User: How does an antibody grip a site where greasy side chains, which favor burial, lie among polar groups that need water or a hydrogen-bond partner? The target is a cysteine proteinase inhibitor from flowering plants.

Target: MAMIGGISQVEGSQNSATIDRLAHFAVDEHNKKENAVLEFVKVVNVKQQVVSGMLYYITLEAKDGEKNKVYETKVWVKPWLDFKEIQEFKLIGDAPYAAPS

Starting antibody Fv: VH: EVQLVESGGGLVQPGGSLRLSCAASGFTLSNYAMNWVRQAPGKGLEWVGEIFKISKSVTTHYAESVKGRFTISRDDSKNSLYLQMNSLKTEDTAVYYCARLNGGPDDFDDPDTQFAPWGQGTTVTVSS VL: DIVMTQTPLSLSVTPGQPASISCKSSQSLLWDDNPPFFNWVLQKPGQSPQRLIYEISKRDSGVPDRFSGSGSGTDFTLKISRVEAEDVGVYYCMQLFGPFTFGQGTKLEIK

Model: It has to cover the former without stranding the latter. All structures and binding outcomes here are computed predictions, not experimental findings. Numbering is sequential along each chain, and antibody residues are marked heavy or light.

User: The first variant has heavy F to V at position 52, I to S at 54, N to I at 102 and G to M at 104. The glycine has no steady contact; the others touch target V50, V51, W76 and Q87 between them. Is this bad news for binding?

Model: Yes, predicted binding is worse. No reliable pose emerges, so contacts cannot explain why.

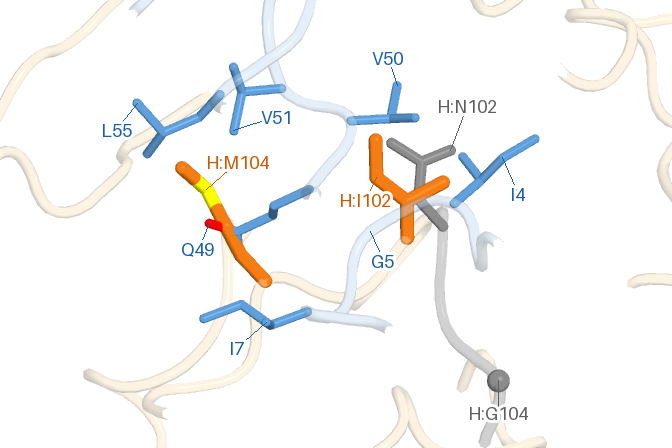
Heavy N to I at position 102 and G to M at 104, overlaid on the earlier pose, with old side chains gray, new ones orange and target residues, including V50 and V51, blue. Throughout, dashed lines are the polar contacts of just the one model drawn; the text counts only contacts that most of the models share.

User: Heavy K53 and P105 only graze target L55 and S8. Do K to N at position 53 and P to I at 105 tighten or loosen the complex?

Model: Neither; modelled binding is about the same. The pose shifts and heavy I105 meets target K47, Q49 and Y57, without evident net benefit.

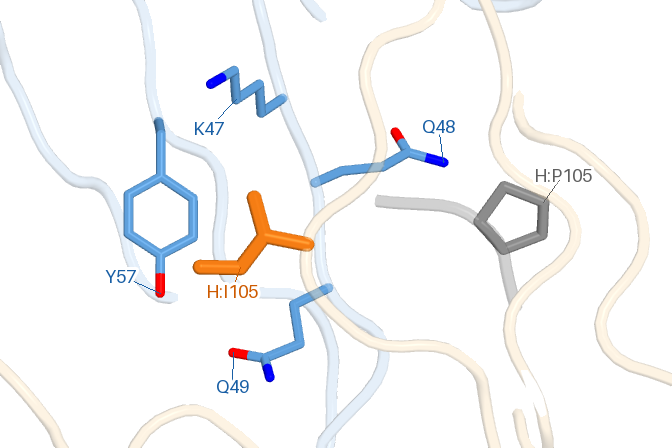
Heavy P to I at position 105, beside target K47, Q49 and Y57.

User: Heavy Y32 rests on target G6, while light Y54 has no steady partner. Are heavy Y to T at position 32 and light Y to R at 54 an improvement?

Model: No, predicted binding is neither better nor worse. Heavy T32 grazes target Q49 in a shifted pose, and light R54 stays unengaged. New contacts elsewhere may compensate.

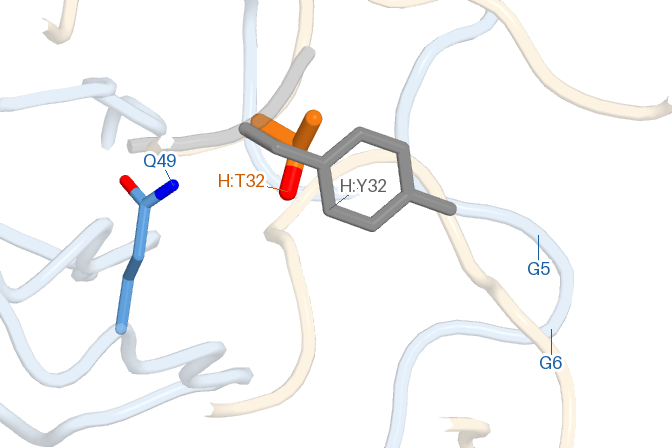
Heavy Y to T at position 32, near target G6 and Q49.

User: Are heavy G to A at position 103 and light N to K at 34 bad news? Only the asparagine has a partner, hydrogen-bonding to target Y56.

Model: Neither good nor bad, in the model. Both new residues lack steady contacts, but light W31 now bonds to target Y56, perhaps covering the loss.

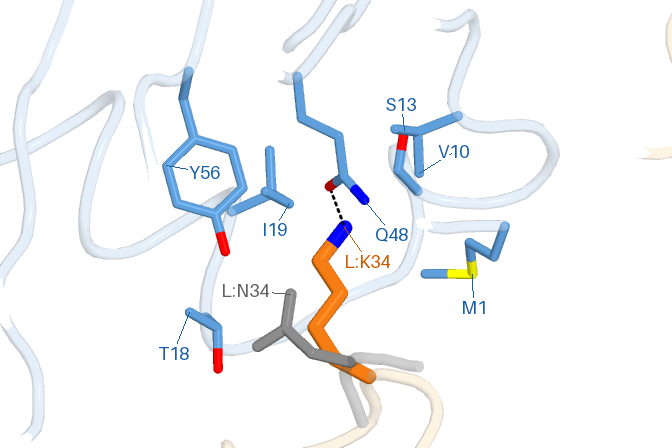
Light N to K at position 34, near target T18 and Y56.

User: Heavy P105 brushes target S8, and heavy D106 touches target I7. Do P to I at position 105 and D to K at 106 tighten or loosen the complex?

Model: They tighten the modelled complex, and this variant replaces the starting design as the baseline. In a shifted pose, heavy I105 lies against target K47, Q49 and Y57, while heavy K106 forms a backbone-to-backbone hydrogen bond with target Q48. The earlier isoleucine variant brings no gain, so this pairing with the target strand may be the difference.

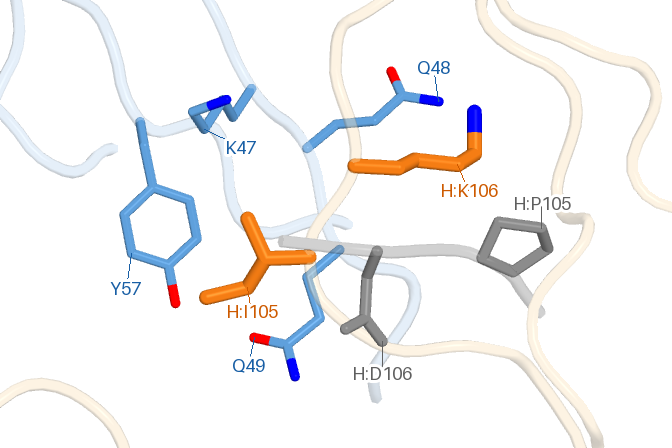
Heavy P to I at position 105 and D to K at 106, beside target K47, Q48, Q49 and Y57.

User: Take heavy N to D at position 31 and A to S at 33, with light P to W at 35 and F to I at 100. In order, the originals bond to target Q49, touch V51, graze Q48 and touch V50. Is that an improvement?

Model: Yes, a predicted improvement, and all four substitutions join the baseline. Light W35 covers target G53, M54 and P79, while the other three make little or no contact. A broad ring on that nonpolar patch plausibly helps, though its effect is not isolated.

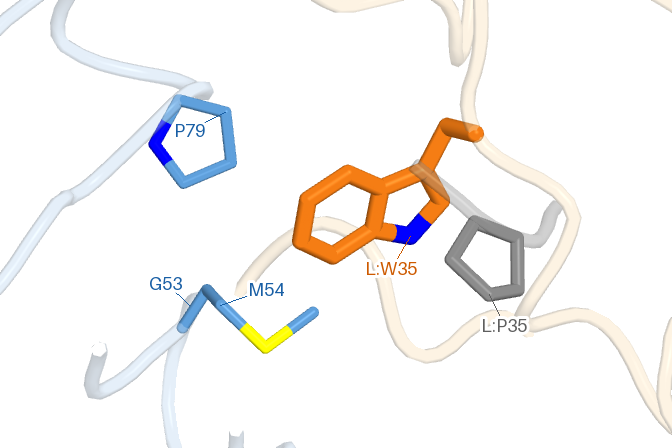
Light P to W at position 35, beside target G53, M54 and P79.

User: Heavy S33 skims target Q49 and V51; light F97 rests on target P79 and W80. Are heavy S to N at position 33 and light F to K at 97 bad news?

Model: Yes, predicted binding weakens. Heavy N33 contacts target V51, but light K97 keeps only target P79. Lysine may be a poor substitute for a ring against tryptophan.

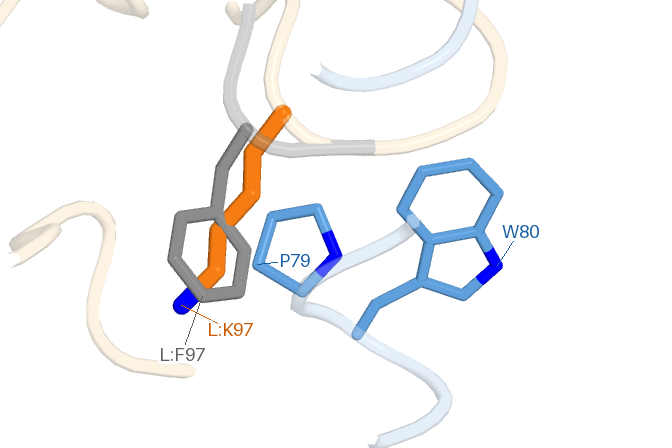
Light F to K at position 97, beside target P79 and W80.

User: Consider heavy D to Y at position 107, with light N to S at 34, W to L at 35 and P to Y at 99. The originals respectively salt-bridge target K47, graze N15, cover the M54 patch and touch W80. Tighter or looser?

Model: Looser, in the model. Heavy Y107 touches target K47 without pairing charges, light S34 and L35 are unengaged, and light Y99 meets target S52. Losing the salt bridge and tryptophan cover may both hurt.

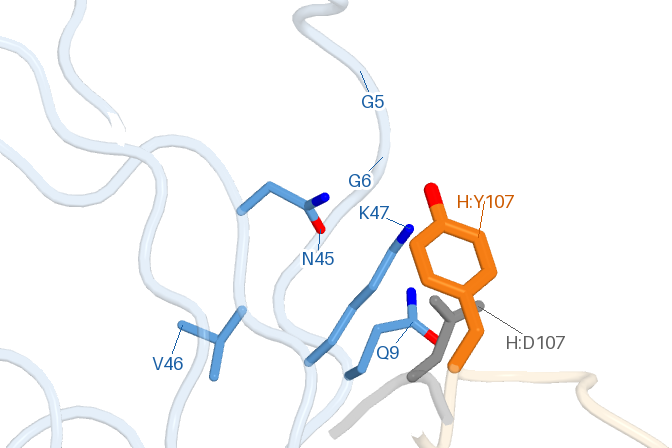
Heavy D to Y at position 107, near target V46 and K47.

User: What about heavy F to I at position 52 and T to P at 59, with light N to F at 34 and L to I at 96? Both heavy residues touch target W76, the phenylalanine also V51; the light pair graze target N15 and touch V50. An improvement?

Model: No, a large predicted regression. The pose shifts, and heavy I52 trades target W76 for S52. Heavy P59 and light I96 keep their partners, while light F34 grazes target Q48. Lost aromatic packing is one suspect; proline may also strain the loop.

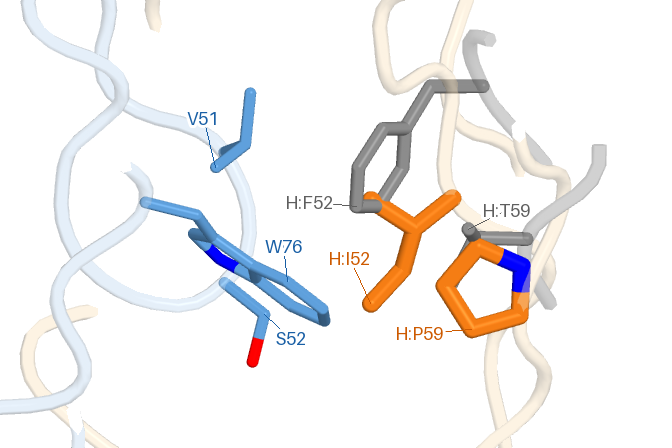
Heavy F to I at position 52 and T to P at 59, beside target V51, S52 and W76.

User: Heavy I105 contacts target K47, Q49 and Y57; light F37 contacts target V50 and M54. Are heavy I to H at position 105 and light F to N at 37 bad news?

Model: No, predicted binding holds about level. Both new side chains only skim the target. A new hydrogen bond from light W31 to target D82 may offset that.

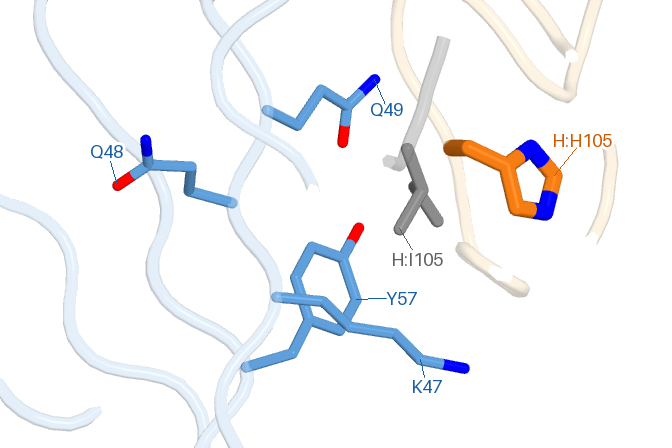
Heavy I to H at position 105, near target Q49 and Y57.

User: Heavy E50 hydrogen-bonds to target S52, and heavy K106 pairs with target Q48. Do E to L at position 50 and K to Y at 106 tighten or loosen the complex?

Model: They tighten the modelled complex, and both enter the baseline. Heavy L50 rests against target S52, and heavy Y106 keeps the backbone bond, so positive charge there seems unnecessary. Leucine may avoid the cost of burying a carboxylate, but either substitution could be responsible.

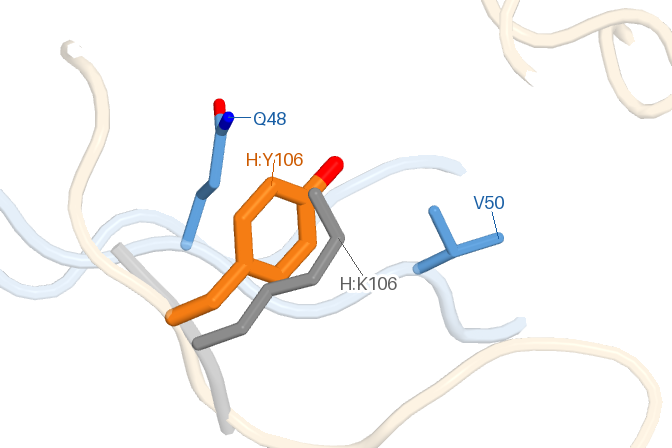
Heavy K to Y at position 106, beside target Q48 and V50.

User: Heavy T59 touches target W76, and light I56 touches target G12. Are heavy T to K at position 59 and light I to L at 56 an improvement?

Model: No, computed binding is much the same. The pose shifts; heavy K59 still reaches target W76, while light L56 loses a contact that seems dispensable.

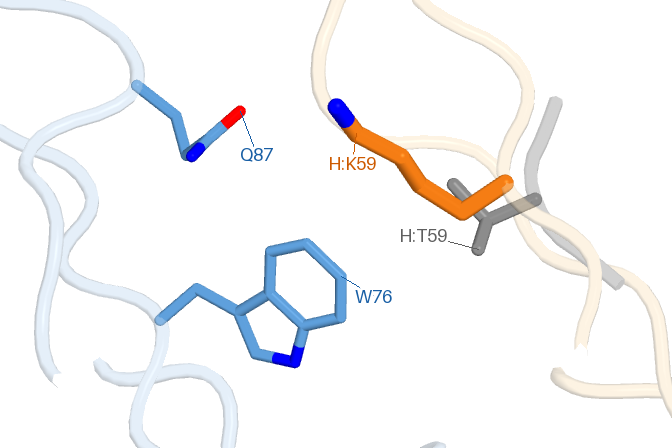
Heavy T to K at position 59, near target W76 and Q87.

User: Light W31 nestles among target T18, L22, V77 and P79 and bonds to D82; light F97 touches target P79 and W80. Are W to Y at position 31 and F to P at 97 bad news?

Model: Yes, predicted binding falls. In a shifted pose, light Y31 reaches only target P79 and W80, while light P97 meets target V50, S52, G53 and W80. Tyrosine probably cannot span from helix to strand as tryptophan does, though the proline may contribute.

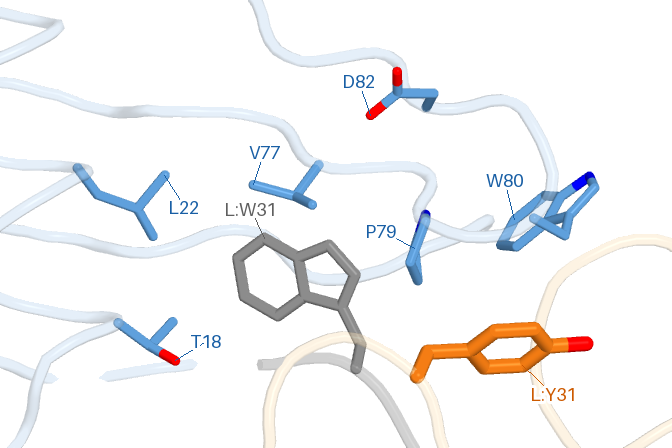
Light W to Y at position 31, near target T18, L22, P79 and W80.

User: Take heavy S to E at position 33 and F to V at 52, with light N to M at 34 and F to S at 37. The heavy pair touch target V51, S52 and W76; the light pair, target Q9, Q14, V50 and M54. Tighter or looser?

Model: Far looser, in the model. The pose shifts, heavy E33 bonds to target S52, and light M34 meets target T18 and Y56. However, heavy V52 loses target W76 and light S37 merely grazes target V50. Removing two rings probably outweighs the gains.

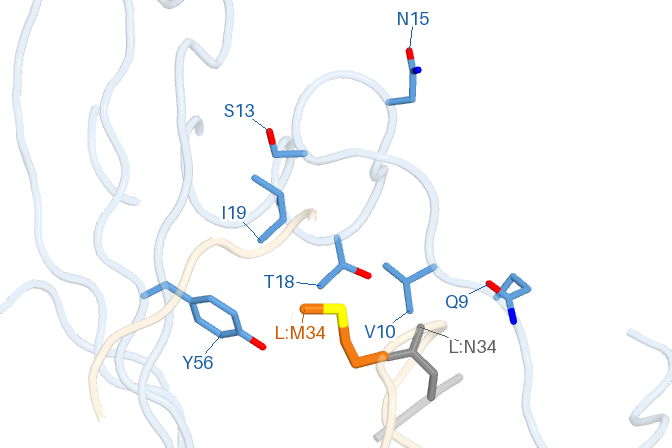
Light N to M at position 34, near target T18 and Y56.

User: Heavy I105 lies on target K47, Q49 and Y57, and light W31 spans from target T18 and L22 to V77, P79 and D82. Are heavy I to Q at position 105 and light W to V at 31 an improvement?

Model: No, a large predicted regression. Heavy Q105 keeps target K47 and Y57, but light V31 retains only target P79. Since the histidine variant suggests some tolerance at heavy 105, the missing tryptophan is the likelier cause.

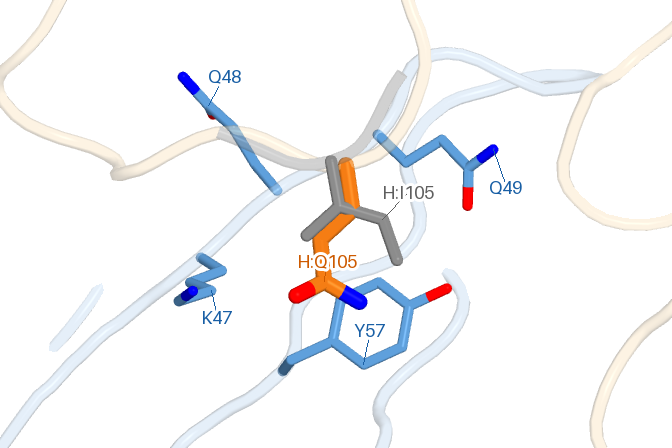
Heavy I to Q at position 105, beside target K47, Q49 and Y57.

User: Consider heavy D to E at position 31, I to Q at 54, S to G at 55 and I to R at 105. The originals respectively bond to target Q49; touch L55, W76 and Q87; bond to K74 and E88; and touch K47, Q49 and Y57. Bad news?

Model: Yes, predicted binding is weaker. The pose shifts, heavy E31 keeps its backbone bond, and heavy Q54 bonds to target Q87. Heavy G55 loses both serine bonds and heavy R105 only skims target Q48 and Q49; either loss could matter.

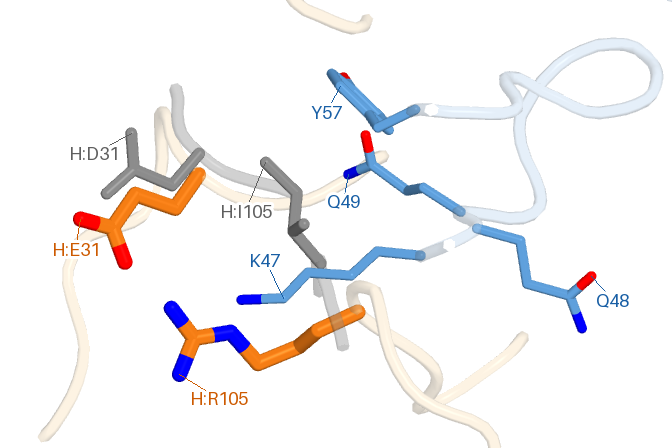
Heavy I to R at position 105 and D to E at 31, near target K47, Q48 and Q49.

User: Which design is best overall?

Model: The baseline carrying heavy D31, S33, L50, I105 and Y106, with light W35 and I100. Its predicted binding is far better than the starting design's, with moderate confidence in the interface.

Sequence: VH: EVQLVESGGGLVQPGGSLRLSCAASGFTLSDYSMNWVRQAPGKGLEWVGLIFKISKSVTTHYAESVKGRFTISRDDSKNSLYLQMNSLKTEDTAVYYCARLNGGIYDFDDPDTQFAPWGQGTTVTVSS VL: DIVMTQTPLSLSVTPGQPASISCKSSQSLLWDDNWPFFNWVLQKPGQSPQRLIYEISKRDSGVPDRFSGSGSGTDFTLKISRVEAEDVGVYYCMQLFGPITFGQGTKLEIK

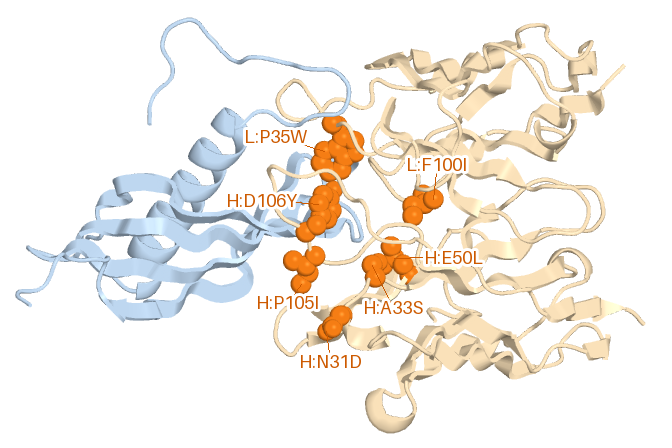
The final complex, with the target pale blue, the binder pale orange and side chains that differ from the start as orange spheres.

User: What does this target want from a binder?

Model: The predictions favor aromatic rings on its nonpolar patches: light W31 among target L22, V77 and P79, heavy F52 against target V51 and W76, light W35 over target M54, and light F97 beside target W80.

Along the target strand from K47 to Q49, they favor backbone pairing at heavy 106 and an acid at heavy 107, with isoleucine a useful but replaceable neighbor at heavy 105. They also favor keeping a small hydroxyl at heavy 55 for target K74 and E88, while heavy 50 can be nonpolar.

These are inferences from grouped substitutions. The most consistent warning is against shrinking heavy F52 or light W31, or removing the ring of light F97: every variant that does so is predicted to bind worse.